The target is a bacterial VRR-NUC domain-containing protein, and the sequence used here may cover just one domain of it.

Target sequence: MKEADIQRAIVNYLRSVLLPTHRVVAFPNASRRTATGRAANAVPGLTPGVFDLIIFGGSRCWWMEVKTQKGRLSHAQEEWRDWLLTMGLIPFAVVRSIDDARTAINAWGIPNRESVR

The binder is a 65-residue minibinder with two helices.

Starting design: MSRAELEEDGDKEVRKQTLDFMKEATKLRKLIKEGKDPDENAKKLREAHVRTEQKHAKVAEKLLQ

Folding the sequences together gives this model.
């Protein structure tokens, strides 16, 4: 399964279960132009290591990187992960499936329709 | 403005806010690694993160109405 297919499934899942207090946002790949049919030049100032998804709500944010089963963080992403852990402020997870995303949002205490009964 | 347009504008705003944070944080991380005012620059990095979360919170509140 391609990483983009996994990401789409995770985003659809998150949008279906997050309460209106929380939202997920995906970061588009700077070299990709789907609607215009042509790859654009690299966006000036794009920071290496940007993660695929951010969830925000309740005055907090959480970062997710989507990978295939064999995918690894880039060195820039590892550096960001290590900085986030050192600061102790921004939760981060690597997710490879909907089950991983479900586990992450529940571990983080993000309210969602599956956990609020 | 339609609900979908409000949500897309909010998403764009959050993307910009997050990228601006990462640009500032990258500069501050470099200074810290170079030993340049490391305590002060670490404080600035934490402050940049808090400001960014506050901006995200404002977008979330706007989209709840």
């Amino acid at each position: 399964m391609k990483e983009a297919d996994i990401q789409r499934a995770i985003v659809n899942y998150l949008r279906s279960v997050l309460l209106p207090t929380h939202r997920v946002v995906a970061f588009p790949n700077a070299s990709r132009r789907t609607a215009t049919g042509r790859a654009a030049n690299a966006v000036p100032g794009l920071t290496p290591g940007v993660f695929d998804l951010i969830i925000f709500g309740g005055s907090r944010c959480w970062w997710m990187e989507v990978k295939t089963q064999k995918g690894r963080l880039s060195h820039a992403q590892e550096e960001w992960r290590d900085w986030l852990l050192t600061m102790g402020l921004i939760p981060f997870a690597v997710v490879r499936s909907i089950d991983d995303a479900r586990t992450a949002i529940n571990a983080w205490g993000i309210p969602n329709r599956e956990s609020v009964r | 403005m339609s609900r979908a347009e409000l949500e897309e504008d909010g998403d764009k705003e959050v993307r910009k806010q997050t990228l601006d944070f990462m640009k500032e944080a990258t500069k501050l991380r470099k200074l810290i690694k170079e030993g340049k005012d490391p305590d002060e620059n670490a404080k600035k990095l934490r402050e940049a993160h808090v400001r960014t979360e506050q901006k995200h919170a404002k977008v979330a509140e706007k989209l709840l109405q």

The site on the target spans strands carrying Arg23, Val25, Phe56 and Cys61, a helix carrying Glu79, Trp80, Trp83 and Met87, and loops that include Thr21, Phe27, Leu89 and Ile90. All structures and outcomes here are computed, and none has been tested by experiment. Each candidate adds binder mutations to the best design so far and is compared with it.

## Candidate 1

Does p.Arg15Val + p.Arg29Tyr show enhanced predicted affinity?

Result: No, it is diminished. Binder Arg15 lies against target Val25 and Phe27 and hydrogen-bonds to the Ala26 backbone, whereas valine touches only Pro28. Tyrosine at binder position 29 keeps target Trp83 but gives up Trp80 and the salt bridge to Glu79. Either lost polar link could contribute.

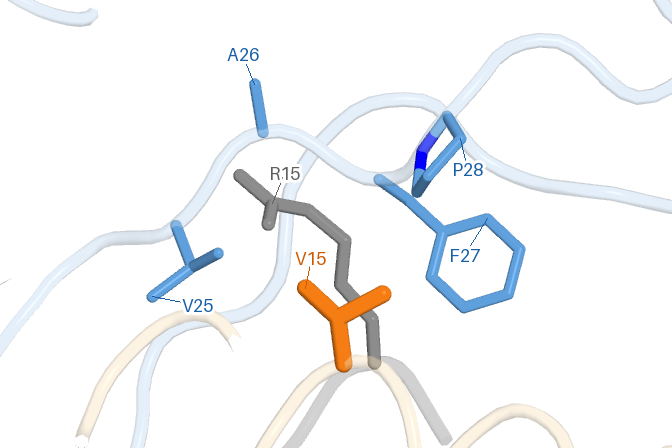
Binder p.Arg15Val with target Val25, Ala26, Phe27 and Pro28, showing the old side chain in gray, the new one in orange and the target in blue. Here and below, any dashes link polar atoms that lie close in one sampled model; the text follows the consensus of the predictions, so the two can differ.

## Candidate 2

Is the binder predicted to bind better with p.Asp11Pro + p.Lys23Arg?

Result: No, far worse, and the model cannot place it reliably. Binder Asp11 normally forms a salt bridge with target Arg23, while binder Lys23 only grazes the target. Proline removes the charge and lacks the backbone NH that a helix needs, making it the likelier cause.

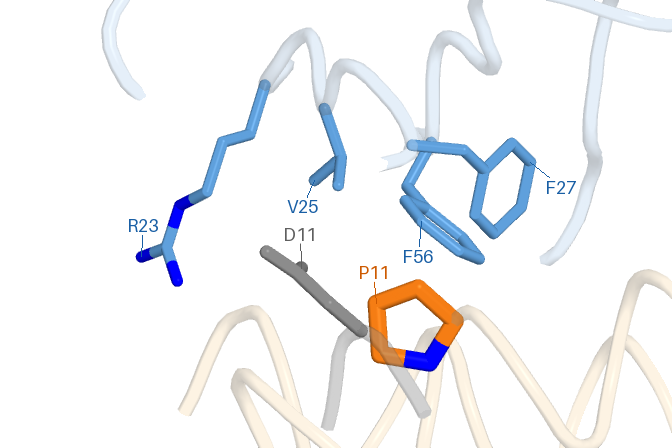
Binder p.Asp11Pro with target Arg23, Val25, Phe27 and Phe56.

## Candidate 3

Is p.Thr18Tyr + p.Glu53Thr expected to bind less well than the best design so far?

Result: Yes, less well. Binder Tyr18 keeps target Phe27, adds Ile54 and hydrogen-bonds to the Phe51 backbone. However, binder Glu53 rests against target Arg60 and Cys61 and hydrogen-bonds to the Cys61 backbone, and the shorter threonine hardly reaches that strand. This loss may outweigh the tyrosine's gains.

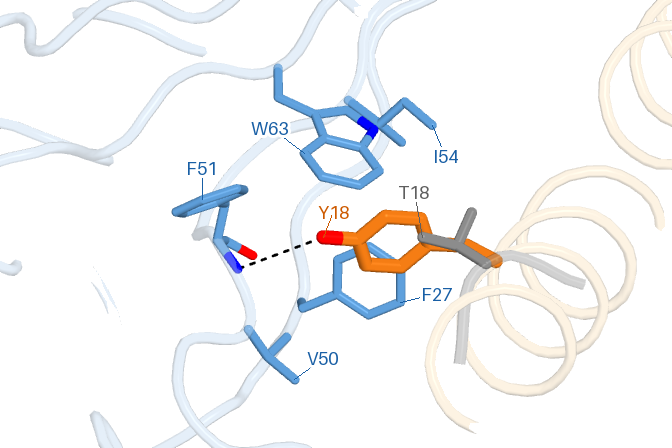
Binder p.Thr18Tyr with target Phe27, Val50, Phe51, Ile54 and Trp63.

## Candidate 4

Could p.Ala25Arg + p.Arg46Glu boost predicted binding?

Result: No, it likely reduces binding sharply, leaving no dependable model of the complex. Binder Ala25 sits against target Trp80, where arginine may not fit. Binder Arg46 lies along target Met87 and Leu89, which the shorter glutamate may cover poorly.

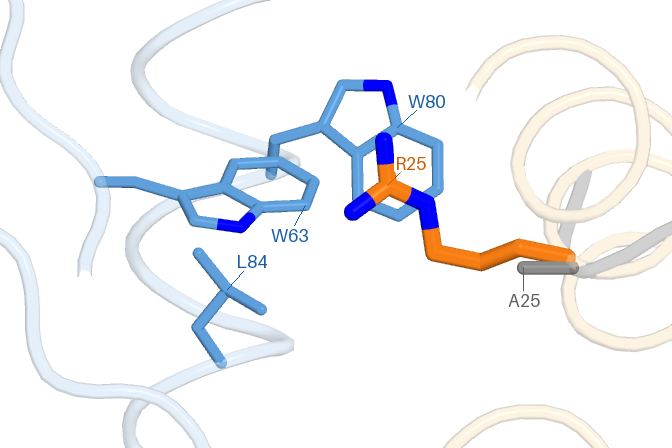
Binder p.Ala25Arg, overlaid on the earlier pose, with target Trp63, Trp80 and Leu84.

## Candidate 5

Does the p.Glu7Gly + p.Leu64Met variant have enhanced computed affinity?

Result: No, it is greatly diminished, and the binder's placement is uncertain. Glycine removes the salt bridge from binder Glu7 to target Arg23 and tends to loosen helices. Methionine is a milder substitute for binder Leu64, which meets target Pro20 and Thr21, but the two effects cannot be separated.

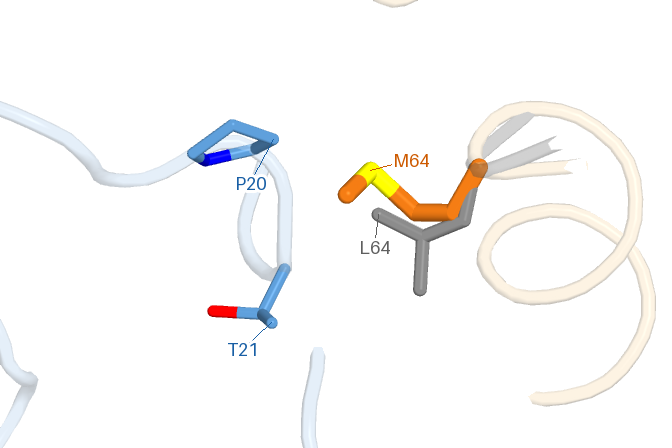
Binder p.Leu64Met, overlaid on the earlier pose, with target Pro20 and Thr21.

## Candidate 6

Does the modelled binder bind better with p.Arg29Met + p.His49Val + p.Ala60Met?

Result: No, about the same, so the starting design stays. The pose shifts. Binder Met29 meets target Trp63 and Trp80 without the Glu79 salt bridge. Binder position 49 moves from target Leu89 and Ile90 to Phe56, Arg60 and Cys61, and binder position 60 from target Phe56 to Arg23. The salt bridges to target Arg23 also disappear, so new nonpolar contacts may be offsetting lost charge pairs.

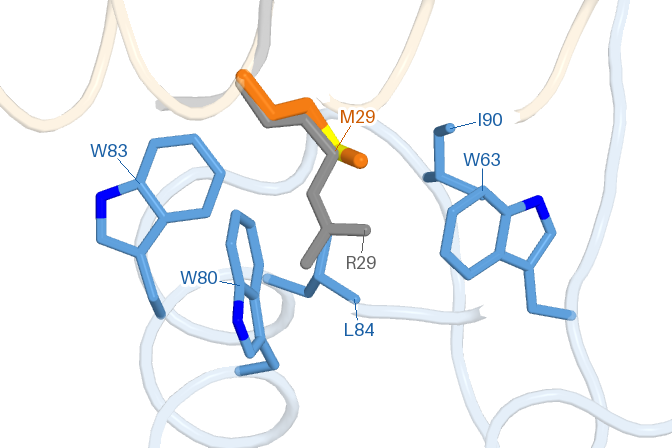
Binder p.Arg29Met, with the old binder overlaid on the new pose, beside target Trp63, Trp80, Trp83, Leu84 and Ile90.

## Candidate 7

Is p.Val14Ala + p.Phe21Tyr predicted to bind less well?

Result: Yes, much less well, with no trustworthy pose. Binder Val14 touches target Phe56, and binder Phe21 nestles against target Trp63 and Ile90. Alanine may leave a gap, while tyrosine may push a hydroxyl into greasy surroundings.

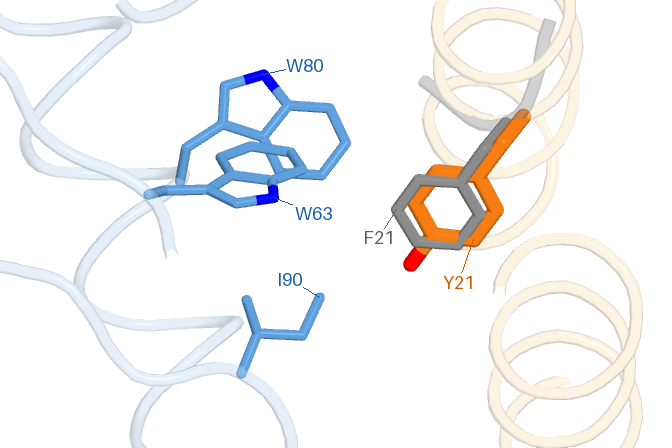
Binder p.Phe21Tyr, overlaid on the earlier pose, with target Trp63, Trp80 and Ile90.

## Candidate 8

Could p.Glu53Tyr + p.Ala57Ser + p.Leu64Pro strengthen modelled binding?

Result: No, it likely weakens it greatly. Binder Tyr53 rests on target Ser59, abandoning Arg60 and the hydrogen bond to Cys61. Binder Ser57 only brushes target Ser59, where alanine sat snugly, and binder Pro64 loses target Pro20 and Thr21. The second helix seems to loosen its grip along this stretch.

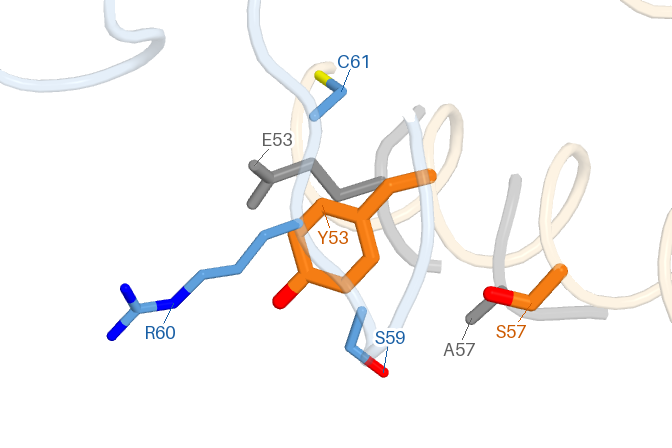
Binder p.Glu53Tyr + p.Ala57Ser with target Ser59, Arg60 and Cys61.

## Candidate 9

Is predicted affinity enhanced by p.Asp11Gln + p.Val59Asn?

Result: No, it is strongly diminished, and no reliable pose emerges. Neutral glutamine cannot reproduce the salt bridge from binder Asp11 to target Arg23. Asparagine puts a polar amide where binder Val59 touches target Phe56. Either mismatch could be responsible.

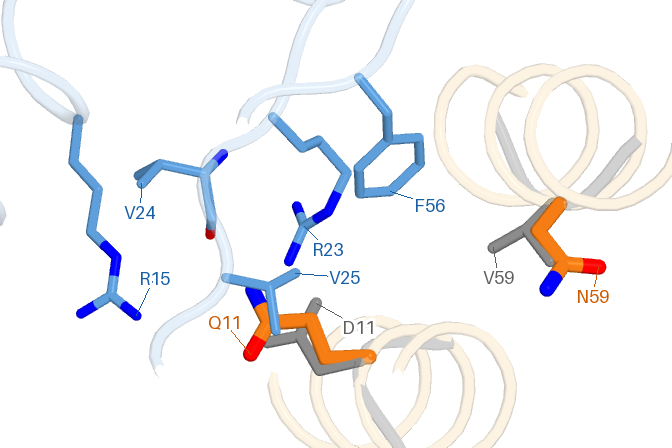
Binder p.Asp11Gln + p.Val59Asn, overlaid on the earlier pose, with target Arg15, Arg23, Val24, Val25 and Phe56.

## Candidate 10

Is the binder expected to bind better with p.Glu7Leu + p.Glu53Met + p.His56Thr?

Result: No, far worse, and its position cannot be trusted. The nonpolar replacements remove the charge facing target Arg23 and the carboxylate beside target Cys61. Threonine also takes away the ring that binder His56 lays against target Phe56. All three are plausible costs.

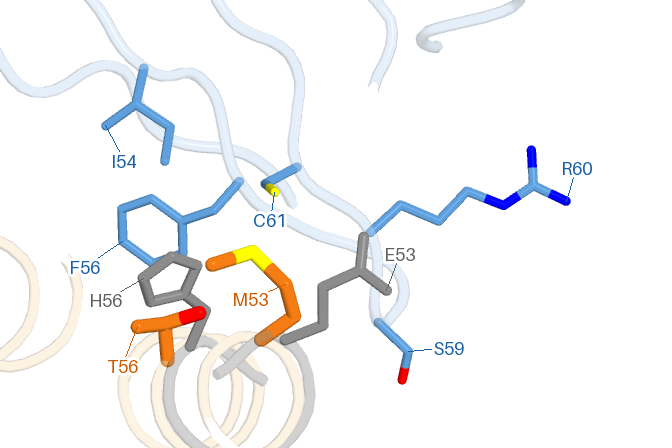
Binder p.Glu53Met + p.His56Thr, overlaid on the earlier pose, with target Ile54, Phe56, Ser59, Arg60 and Cys61.

## Candidate 11

Does p.Glu7Trp + p.Ile32Lys + p.His56Gln bind less well in the prediction?

Result: Yes, far less well, without a convincing pose. Tryptophan cannot form a salt bridge with target Arg23, lysine brings charge to where binder Ile32 meets target Trp83, and glutamine offers target Phe56 no ring. The blame may be shared.

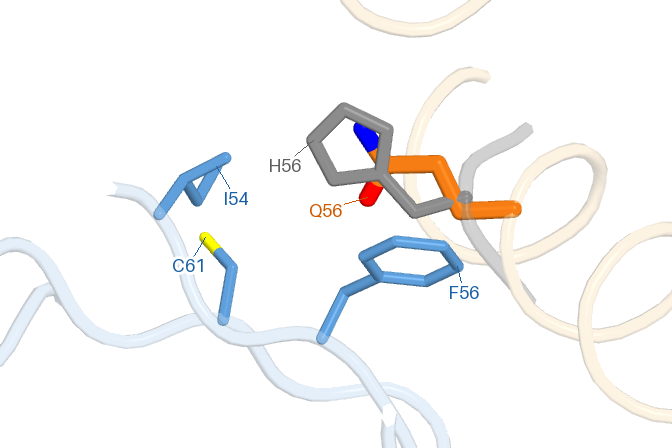
Binder p.His56Gln, overlaid on the earlier pose, with target Ile54, Phe56 and Cys61.

## Candidate 12

Could p.Val14Ile + p.Glu53Arg raise predicted binding strength?

Result: No, it likely lowers it steeply, and the docking is unresolved. Isoleucine adds a little bulk against target Phe56. Arginine at binder position 53 is the more drastic change, replacing the hydrogen bond acceptor near target Cys61 with a positive group that target Arg60 may repel.

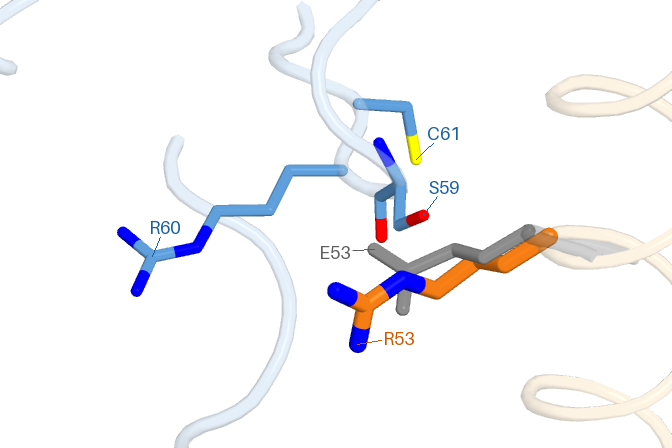
Binder p.Glu53Arg, overlaid on the earlier pose, with target Ser59, Arg60 and Cys61.

## Candidate 13

Does p.Ala42Asp + p.Glu53Ile + p.Ala57Pro show enhanced modelled affinity?

Result: No, it is much diminished, with no credible placement. Binder Ala42 only skims target Met87, so the other mutations look more consequential. Isoleucine's side chain cannot hydrogen-bond to target Cys61, and proline may kink the binder's second helix where it meets target Ser59.

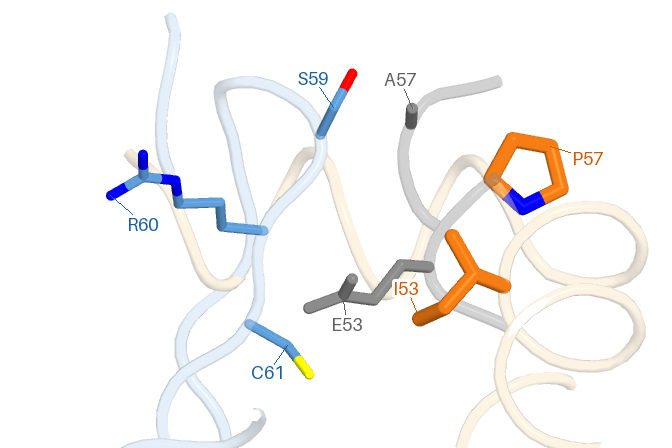
Binder p.Glu53Ile + p.Ala57Pro, overlaid on the earlier pose, with target Ser59, Arg60 and Cys61.

## Candidate 14

Is binding predicted to be better with p.His49Tyr + p.Glu53Lys?

Result: No, worse. Binder Tyr49 keeps target Leu89 and Ile90, reaches Cys61 and adds a hydrogen bond to the Leu89 backbone. Binder Lys53 loses glutamate's hold on target Arg60 and Cys61 and merely grazes Ser59. As in candidate 3, a tyrosine's extra contacts apparently fail to make up for losing Glu53.

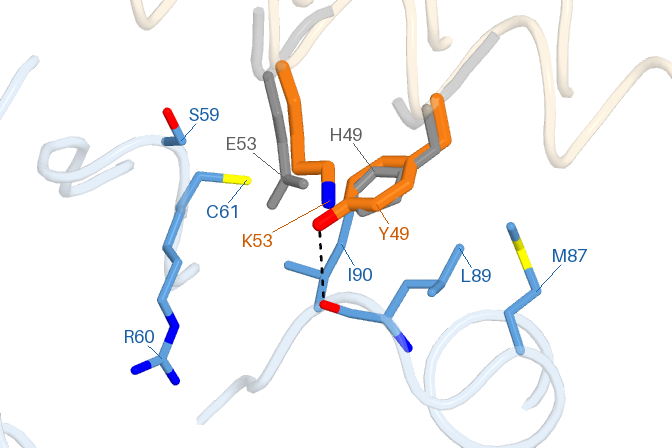
Binder p.His49Tyr + p.Glu53Lys with target Ser59, Arg60, Cys61, Met87, Leu89 and Ile90.

## Candidate 15

Is p.Lys27Ala + p.His56Phe + p.Ala60Met expected to bind less well?

Result: No, it is predicted to bind better and becomes the best design so far. Binder position 27 has no lasting target contact before or after. Binder Phe56 keeps histidine's contact with the target's own Phe56 and adds Cys61. Binder Met60 also retains target Phe56 while extending to Thr21 and His22.

Fuller nonpolar coverage around target Phe56 plausibly explains the gain, although no mutation is isolated. Met60 also appears in candidate 6 without a net benefit, so its value may depend on the accompanying changes.

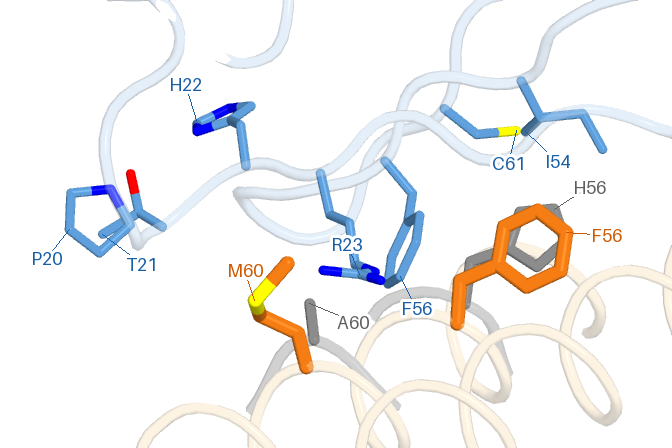
Binder p.Ala60Met + p.His56Phe with target Pro20, Thr21, His22, Arg23, Ile54, Phe56 and Cys61.

## Candidate 16

Could p.Glu13Gln + p.His49Ala boost the predicted binding of candidate 15?

Result: Yes, it likely boosts binding, and both mutations are carried forward. Binder position 13 makes no steady target contact with either side chain. In candidate 15, binder His49 touches target Ile90, whereas alanine touches Leu89. Elsewhere, binder Phe21 gains target Trp80, binder Met22 gains target Val50, and binder Lys33 gains target Trp83. A smaller side chain may let the helices settle differently, though a contribution from Gln13 cannot be excluded.

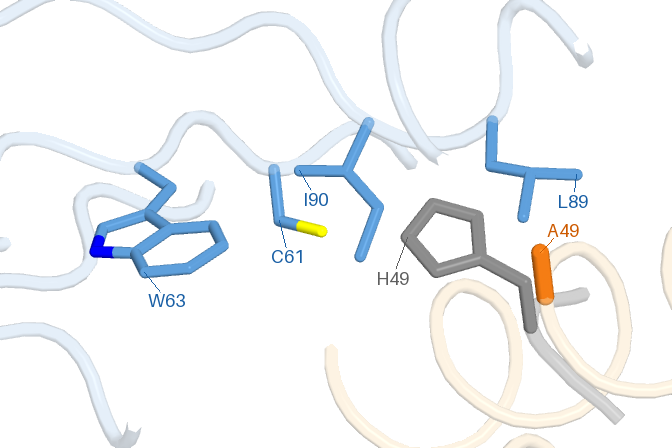
Binder p.His49Ala with target Cys61, Trp63, Leu89 and Ile90.

## Candidate 17

Does p.Ile32Val + p.Met60Leu show enhanced predicted affinity over candidate 16?

Result: No, it is diminished. Binder Val32 still touches target Trp83, and binder Leu60 keeps target Thr21 and Phe56 but misses His22. Other losses include the salt bridge that binder Glu53 makes with target Arg60 in candidate 16. Shorter side chains may fill the interface less completely.

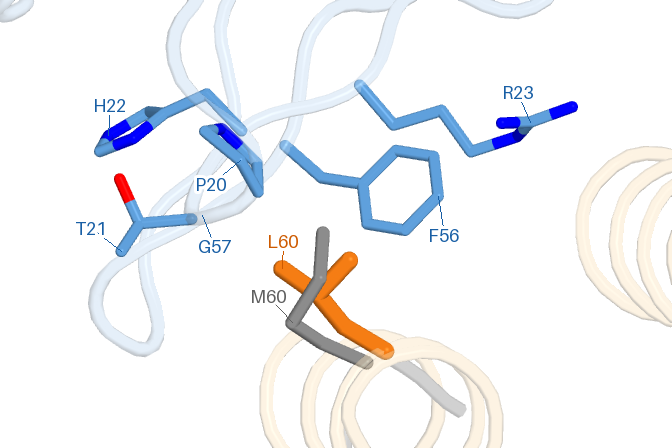
Binder p.Met60Leu with target Pro20, Thr21, His22, Arg23, Phe56 and Gly57.

## Candidate 18

Is the binder predicted to bind better with p.Arg15Ile + p.Leu19Asn + p.Phe56Lys?

Result: No, far worse than candidate 16, with no reliable pose. Isoleucine cannot make the side-chain hydrogen bond from binder Arg15 to the target Ala26 backbone. Asparagine replaces the greasy contact of binder Leu19 with target Phe27, and lysine puts a charge where binder Phe56 meets target Ile54, Phe56 and Cys61. Each could hurt.

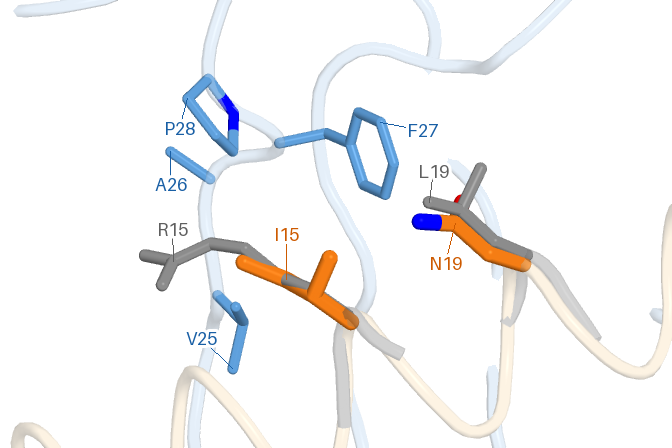
Binder p.Arg15Ile + p.Leu19Asn, overlaid on the earlier pose, with target Val25, Ala26, Phe27 and Pro28.

## What the target wants

The best design overall is candidate 16, carrying p.Glu13Gln + p.Lys27Ala + p.His49Ala + p.His56Phe + p.Ala60Met. It is predicted to bind far better than the starting design, and its interface is modelled with confidence.

Final design: MSRAELEEDGDKQVRKQTLDFMKEATALRKLIKEGKDPDENAKKLREAAVRTEQKFAKVMEKLLQ

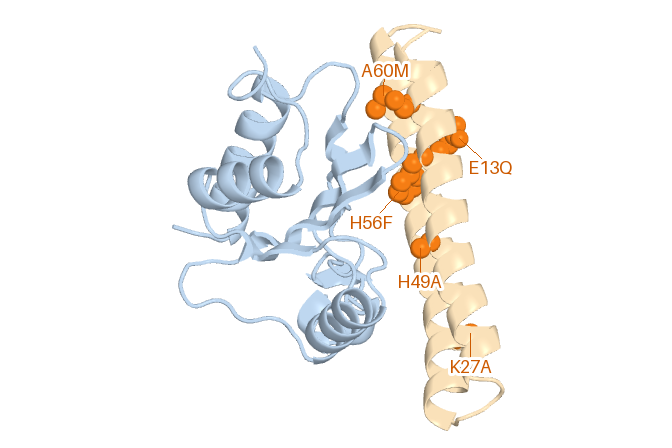
The whole final complex, with the target in pale blue, the binder in pale orange and side chains that differ from the start as orange spheres.

The predictions favor nonpolar coverage of the target's aromatic residues. Binder Val14, Phe56, Val59 and Met60 surround target Phe56, with an aromatic ring favored at binder position 56 and a long, flexible side chain at 60. Binder Leu19 covers target Phe27, while binder Phe21, Met22, Ala25, Ile32 and Leu45 line target Trp80 and Trp83. Alanine suffices at binder position 49, beside target Leu89.

They also favor keeping the polar links. Acidic binder residues 7 and 11 pair with target Arg23, binder Arg15 reaches the target Ala26 backbone, and binder Arg29 and Lys33 pair with target Glu79, although candidate 6 suggests that a shifted pose can do without some of these. Binder Glu53 engages target Arg60 and the Cys61 backbone, and every candidate replacing it is predicted to bind worse.

Because the mutations come in combinations, these preferences remain inferences. On that basis, the predictions argue against proline or glycine in the binder's helices, bulk at binder position 25, polar substitutes on the nonpolar face, and trading Glu53 for extra contacts elsewhere.